Researcher: A tyrosine on one helix of the target, a bacterial EthD family reductase, offers a binder both a ring to lean on and a hydroxyl for hydrogen bonding. The starting nanobody is modelled against it and the surface nearby.

The target is: MIQVSVMYANTPGARFDFDYYNGPHVDLVRRTLEPAGLVELRNLKGIGGGEPGSEPPYLVIGLLTFNTMEDIPNYTDLQPIIQVNEVMP

The starting nanobody is: QVQLVESGGGLVQPRGSLRLSCAASGFTGSPLAVSWYRQAPGKEREMVSTIIVPLGFINYSDSVKGRFTISRDNAKNTVYLHMNSLKPEDTAVYYCNAEYPDGNPWGQGTQVTVSS

Here is the predicted structure of the unmutated complex.
Amino acid sequence: MIQVSVMYANTPGARFDFDYYNGPHVDLVRRTLEPAGLVELRNLKGIGGGEPGSEPPYLVIGLLTFNTMEDIPNYTDLQPIIQVNEVMP
Amino acid sequence: QVQLVESGGGLVQPRGSLRLSCAASGFTGSPLAVSWYRQAPGKEREMVSTIIVPLGFINYSDSVKGRFTISRDNAKNTVYLHMNSLKPEDTAVYYCNAEYPDGNPWGQGTQVTVSS
Repeated sequence: MIQVSVMYANTPGARFDFDYYNGPHVDLVRRTLEPAGLVELRNLKGIGGGEPGSEPPYLVIGLLTFNTMEDIPNYTDLQPIIQVNEVMP
Repeated sequence: QVQLVESGGGLVQPRGSLRLSCAASGFTGSPLAVSWYRQAPGKEREMVSTIIVPLGFINYSDSVKGRFTISRDNAKNTVYLHMNSLKPEDTAVYYCNAEYPDGNPWGQGTQVTVSS
């Protein structure tokens, strides 16, 4: 099982519409990716870093789960930060 | 504010080809997704193609599958719609729409006319 992490960095002056990203954007992603093998989509809103009171390193982390690596296109974008992971048993 | 400008529309013969461009200016990063829509007179606006920019997942409407190709040039912040084997039924105003973390702009549209 493969899980892709899509991470939007918390940079100074960054603006992010969380409601749009977790609503209409999710709808578009499901419509587009479910036929292509998407198993699960989950968005995480950053609320803090590792130290108490610290800012989160990422505003949003999107998690997309696929059964196999073959469902994921060979595509690279410099933004957002993307990591492809194997889910450990 | 991000502004989208479509170009490349025009008059073309049946079975001809066109390349539409959707160029973004004034933006503050990569889009989440870019879509092409079209609207013929008296009809509702319909989706033509979408690219989910992270990872590059692509969808096409059934009416254009195999004839149209969406692509993105990251360096130029431009999305293309390559239209081949054009039919009179493809006559419409074509719009691009982009989703950004902080906005969801639309272009003003470009007319495509396939002569009958």

Numbering runs sequentially along each chain, with no antibody scheme. How are edits judged?

Modeller: Each design is compared with the parent, meaning the best design so far. Structures and outcomes alike are computed rather than measured, and reflect how a prediction rates each variant's interface.

Researcher: Take Pro101Asn in the binder's CDR3. The proline rests on target Phe16, and its backbone hydrogen bonds to that of target Asp17. Is the variant predicted to gain or lose affinity?

Modeller: It loses predicted affinity, so the starting design remains the parent. The variant cannot be placed reliably, which leaves its contacts unknown. A polar amide may suit the Phe16 ring less than a compact nonpolar side chain does.

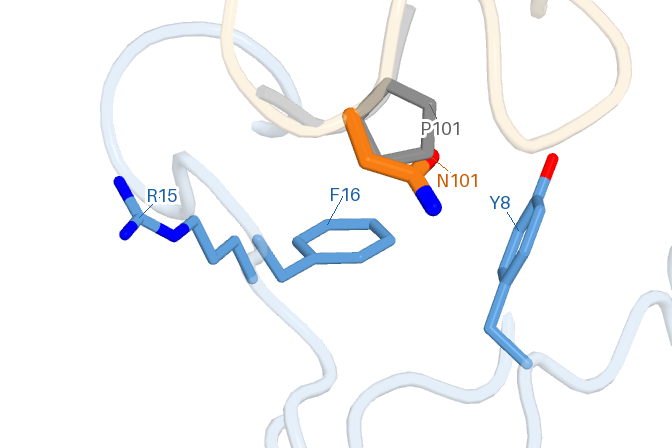
Pro101Asn, with the old side chain in gray, the new one in orange, and target Tyr8, Arg15 and Phe16 in blue. Here and below, any dashes link polar atoms that lie close in one sampled model; some don't hold up in repeat predictions, and the text doesn't count them.

Researcher: Binder Asn104, also in CDR3, lies against that helix tyrosine, target Tyr20, and hydrogen bonds to it. Does Asn104Val improve predicted binding?

Modeller: No, it comes out about the same, and the edit is not kept. Valine gives up the hydrogen bond but still touches Tyr20, suggesting that nonpolar contact is enough here.

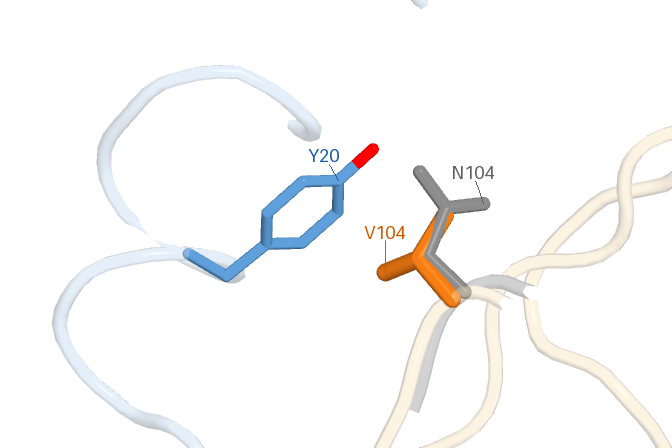
Asn104Val beside target Tyr20.

Researcher: In CDR2, Leu55 contacts Val4 and Ile82 on the target's strands. Is Leu55Ile expected to bind less well than the parent?

Modeller: Yes, less well, and no dependable bound structure emerges. The two side chains are equal in size, so shape is the likely issue: isoleucine branches next to the backbone and may fit the strands poorly.

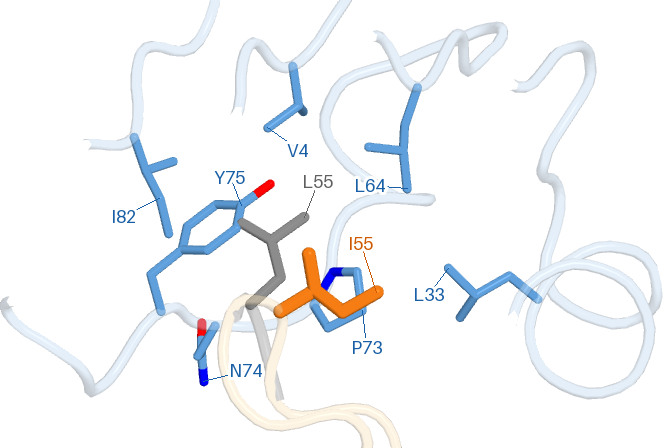
Leu55Ile among target residues including Val4, Leu64, Tyr75 and Ile82.

Researcher: Glu99 in CDR3 hydrogen bonds to target Tyr20 and His25, and also leans on Tyr20. What does Glu99Tyr do to affinity?

Modeller: Predicted affinity falls, and the binder's placement becomes uncertain. A carboxylate can accept hydrogen bonds from both target side chains, an arrangement that a bulky, neutral phenol probably cannot reproduce.

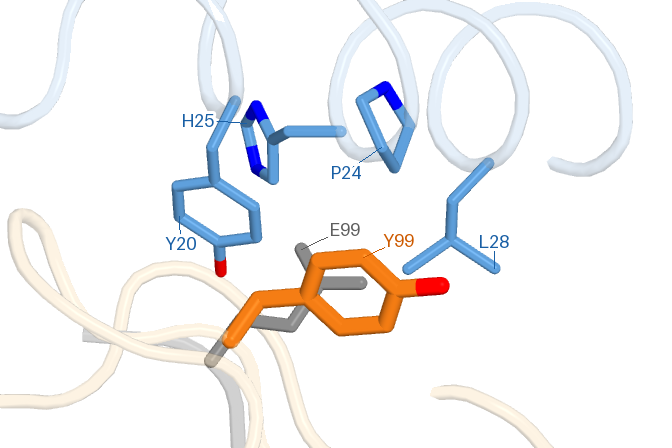
Glu99Tyr with target Tyr20, Pro24, His25 and Leu28.

Researcher: Consider Leu32Phe/Asn59Pro. Leu32 in CDR1 sits against target Tyr8, Tyr21 and His25, while Asn59 in CDR2 only grazes target Arg31 and Thr32. Is this an improvement?

Modeller: No, it is a predicted regression, with no trustworthy structure to inspect. Proline removes a backbone NH and could distort the end of CDR2, but this design cannot tell the two edits apart.

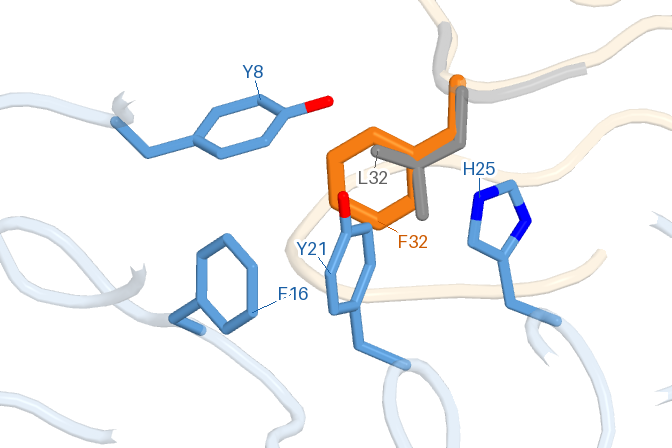
Leu32Phe with target Tyr8, Phe16, Tyr21 and His25.

Researcher: Binder Phe57 nestles among target Leu33, Ala36, Phe66 and Pro73, and binder Asp102 lies against target Arg15. Does Phe57Leu/Asp102Leu bind less well?

Modeller: Yes, far less well in the prediction, and its contacts cannot be assigned. Leucine may underfill the hydrophobic space around the ring, while losing aspartate removes a negative charge beside arginine. Either or both could be responsible.

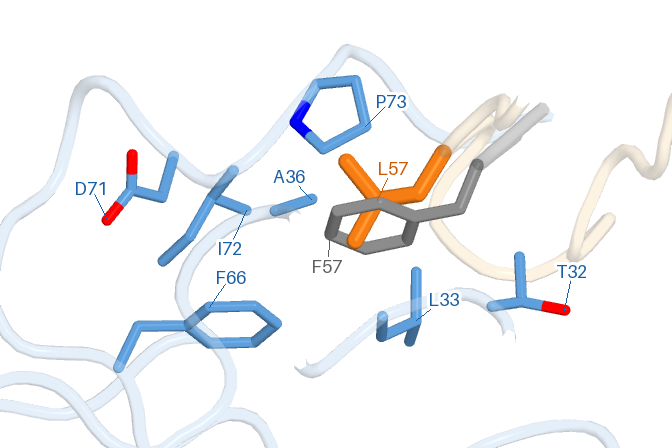
Phe57Leu among target residues including Leu33, Ala36, Phe66 and Pro73.

Researcher: Phe57Met/Pro101Val replaces that same binder ring, along with the proline on target Phe16 and Asp17. Is affinity gained or lost?

Modeller: A large loss is predicted, with no convincing bound arrangement. Flexible methionine may be a poor substitute for a flat ring, and branched valine may disturb the backbone pairing with Asp17. Their separate effects are unknown.

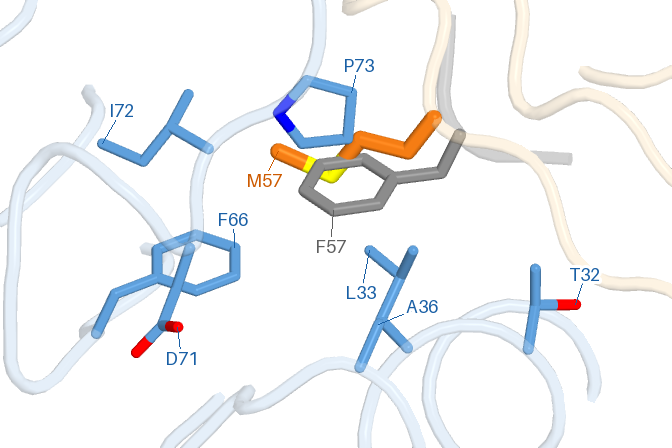
Phe57Met with nearby target residues including Leu33, Ala36, Phe66 and Pro73.

Researcher: Ala33Met/Asp102Gln changes a CDR1 alanine that just brushes target Leu28, and the aspartate next to target Arg15. Does binding improve?

Modeller: No, computed binding is far worse, and the starting design is still the parent. The geometry is too uncertain to show why. Methionine might crowd the helix, and neutral glutamine would give up the charge attraction to Arg15.

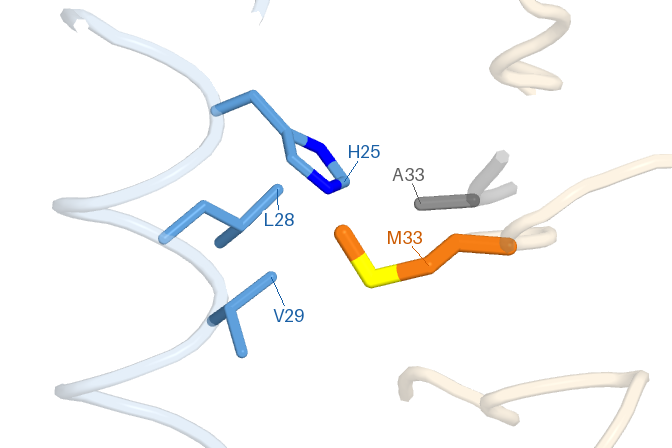
Ala33Met beside target His25, Leu28 and Val29.

Researcher: In Leu32Phe/Thr50Val, the old leucine touches target Tyr8, Tyr21 and His25, and the old CDR2 threonine touches target Leu28. Does this design bind less well?

Modeller: No, it is predicted to bind better, and it becomes the parent. Binder Phe32 keeps the leucine's partners and adds target Phe16, while Val50 reaches target Thr32 as well as Leu28. Elsewhere, binder Ser30 gains a hydrogen bond to target Asp77, and binder Glu99 settles against target His25.

A ring plausibly suits this aromatic cluster, and valine the nonpolar helix face, though neither earns the credit alone. The result also makes proline the likelier culprit in Leu32Phe/Asn59Pro.

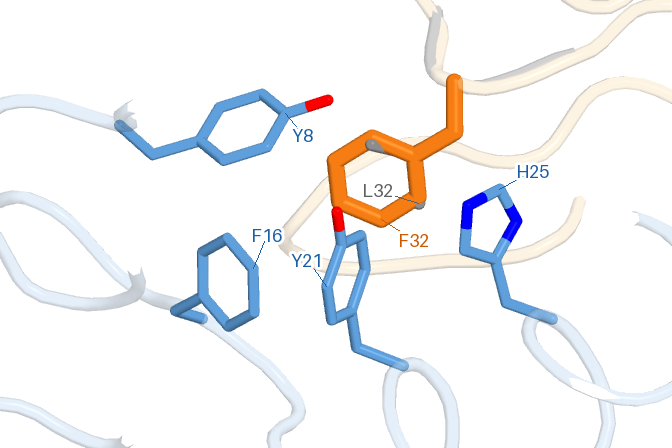
Leu32Phe amid target Tyr8, Phe16, Tyr21 and His25.

Researcher: In this parent, Ile52 of CDR2 lies along target Leu28, Thr32 and Leu33. Does Ile52His gain or lose affinity?

Modeller: It gains predicted affinity and is carried forward. Histidine contacts target Leu28, Val29 and Leu33 and hydrogen bonds to Thr32. Binder Asp102 also forms a salt bridge with target Arg15, although binder Val50 leaves target Leu28. A flat ring with polar nitrogens may suit a stretch of helix that mixes hydrocarbon with a hydroxyl.

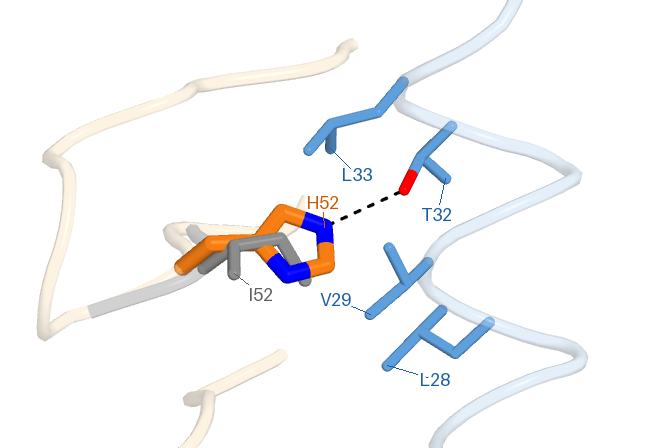
Ile52His against target Leu28, Val29, Thr32 and Leu33.

Researcher: Gly56 in CDR2 makes only glancing contact with target Pro73 and Tyr75. Is Gly56Phe an improvement?

Modeller: No, modelled binding regresses. The ring merely skims target Pro73 and Asn74, and binder Pro54 picks up target Val6. These contacts do not explain the loss. Perhaps the turn needs backbone angles that glycine adopts most easily.

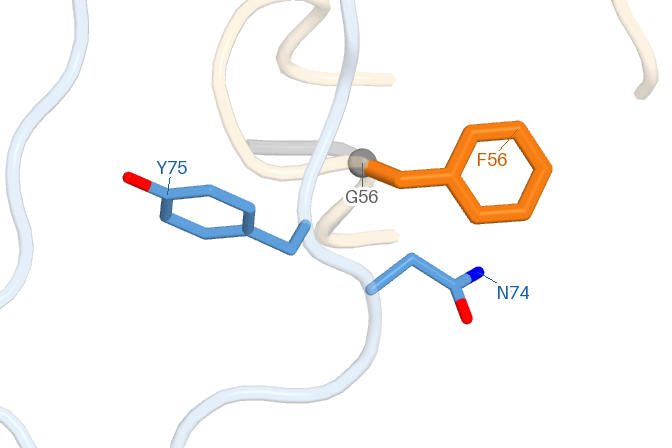
Gly56Phe near target Asn74 and Tyr75.

Researcher: Pro101Ala returns to the binder proline that rests on target Phe16 and pairs with the Asp17 backbone. Does it weaken binding?

Modeller: No, it is predicted to bind about as well, and the parent keeps its proline. Alanine preserves both interactions. The proline ring therefore seems dispensable, and the contrast with asparagine, albeit in an earlier parent, suggests that being small and nonpolar matters.

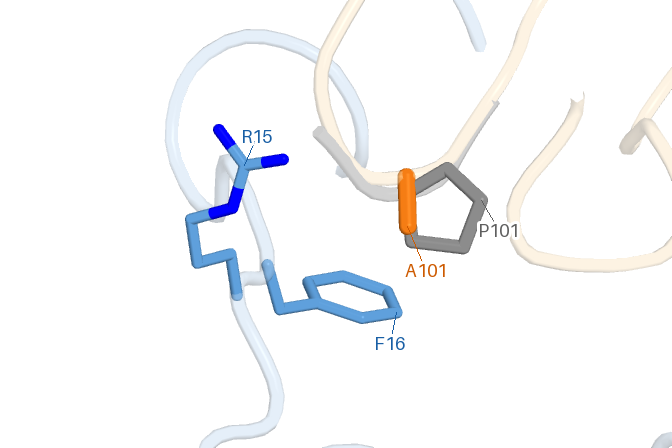
Pro101Ala beside target Arg15 and Phe16.

Researcher: His52Ile/Gly56Asn replaces the histidine that touches target Leu28, Val29 and Leu33 and bonds to Thr32, plus the glycine near target Pro73 and Tyr75. Which way does affinity move?

Modeller: It is predicted to drop. Isoleucine touches target Leu28, Thr32 and Leu33 without the hydrogen bond, and asparagine hardly reaches target Pro73 and Asn74. Binder Val50, Pro54 and Leu55 gain contact with target Leu28, Val6 and Tyr75 respectively, while binder Phe57 loses target Asp71 and binder Asn59 loses target Thr32. The loss fits the earlier preferences for histidine and glycine, but cannot be divided between them.

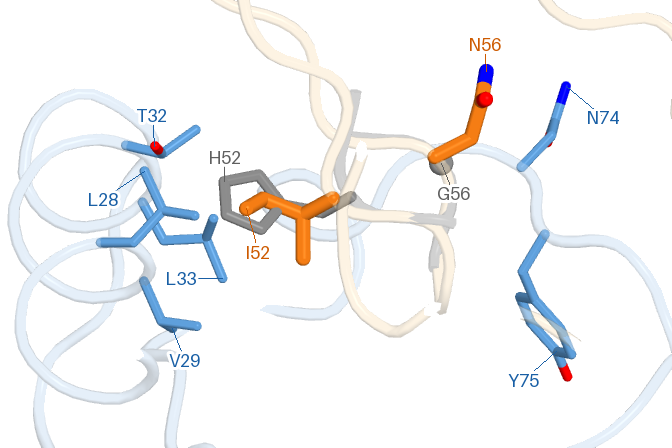
His52Ile/Gly56Asn with target Leu28, Val29, Thr32, Leu33, Asn74 and Tyr75.

Researcher: Binder Asn104 still leans on target Tyr20 and hydrogen bonds to it. Does Asn104Val improve on the present parent?

Modeller: Yes, predicted binding improves, and this design becomes the parent. Valine again keeps only the packing against Tyr20. Binder Ala33 and Val50 now meet target Leu28, and binder Asn59 hydrogen bonds to the backbone of target Arg31. Meanwhile binder His52 loses target Leu28, Val29 and its bond to Thr32, so that bond appears not to be essential.

Since the same edit is neutral in the starting design, the benefit probably depends on how the whole interface settles around the other retained edits.

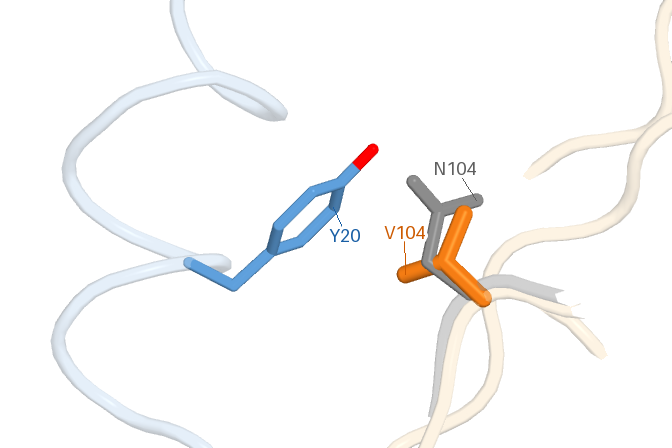
Asn104Val next to target Tyr20.

Researcher: Glu99Trp replaces the binder glutamate that lies on target Tyr20 and bonds to it and His25. Does this variant bind less well?

Modeller: Yes, it is expected to bind far less well, and it has no reliable placement. As with tyrosine, a large aromatic side chain probably sacrifices the carboxylate's hydrogen bonds and crowds the helix.

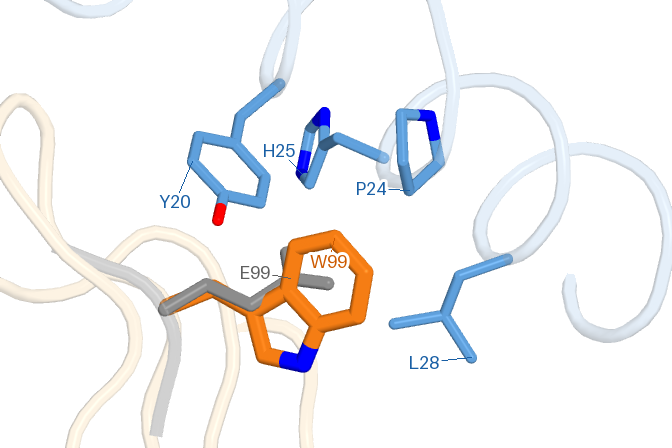
Glu99Trp with target Tyr20, Pro24, His25 and Leu28.

Researcher: Binder Phe32 contacts target Tyr8, Phe16, Tyr21 and His25, and binder Asp102 lies against target Arg15 in a salt bridge. Does Phe32Leu/Asp102Arg gain or lose affinity?

Modeller: It loses a great deal of predicted affinity, and its contacts cannot be read with confidence. Leucine may fill the aromatic cluster less fully, and arginine would put a positive charge beside Arg15. Neither effect is isolated.

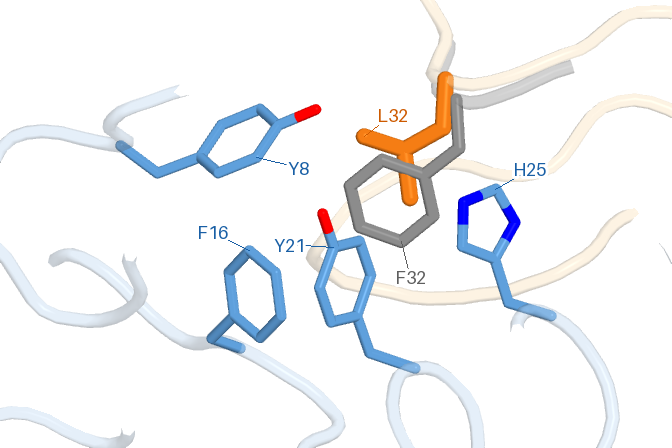
Phe32Leu with target Tyr8, Phe16, Tyr21 and His25.

Researcher: Which design is best overall?

Modeller: The one carrying Leu32Phe/Thr50Val/Ile52His/Asn104Val. It is predicted to bind far better than the start, with moderate confidence in its modelled interface.

Its sequence is: QVQLVESGGGLVQPRGSLRLSCAASGFTGSPFAVSWYRQAPGKEREMVSVIHVPLGFINYSDSVKGRFTISRDNAKNTVYLHMNSLKPEDTAVYYCNAEYPDGVPWGQGTQVTVSS

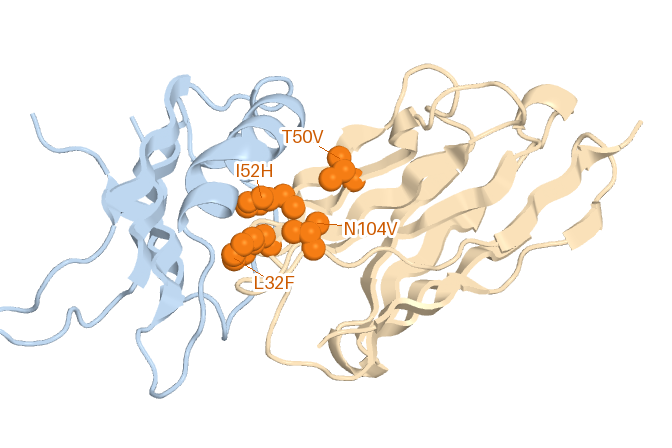
The whole final complex, with the target in pale blue, the binder in pale orange and the side chains that differ from the start as orange spheres.

Researcher: What does this target want from a binder?

Modeller: The predictions favor close-fitting nonpolar side chains with well-placed acids. In CDR1, that means Phe32 in the target's aromatic cluster, a gain seen only together with binder Val50 on the helix. In CDR2, they favor His52 over isoleucine beside target Leu33, Leu55 against target Val4 and Ile82, and the ring of Phe57 near target Phe66. In CDR3, they favor Glu99 bonding to target Tyr20 and His25, proline or alanine at 101 against target Phe16, and Asp102 beside target Arg15. Binder Val104 on target Tyr20 helps once the other edits are present.

They disfavor aromatic residues at binder position 99, isoleucine at 55, asparagine at 101 and bulk in place of Gly56. Replacing binder Phe57 or Asp102, enlarging Ala33 or putting proline at 59 also looks risky, although that evidence comes only from paired edits.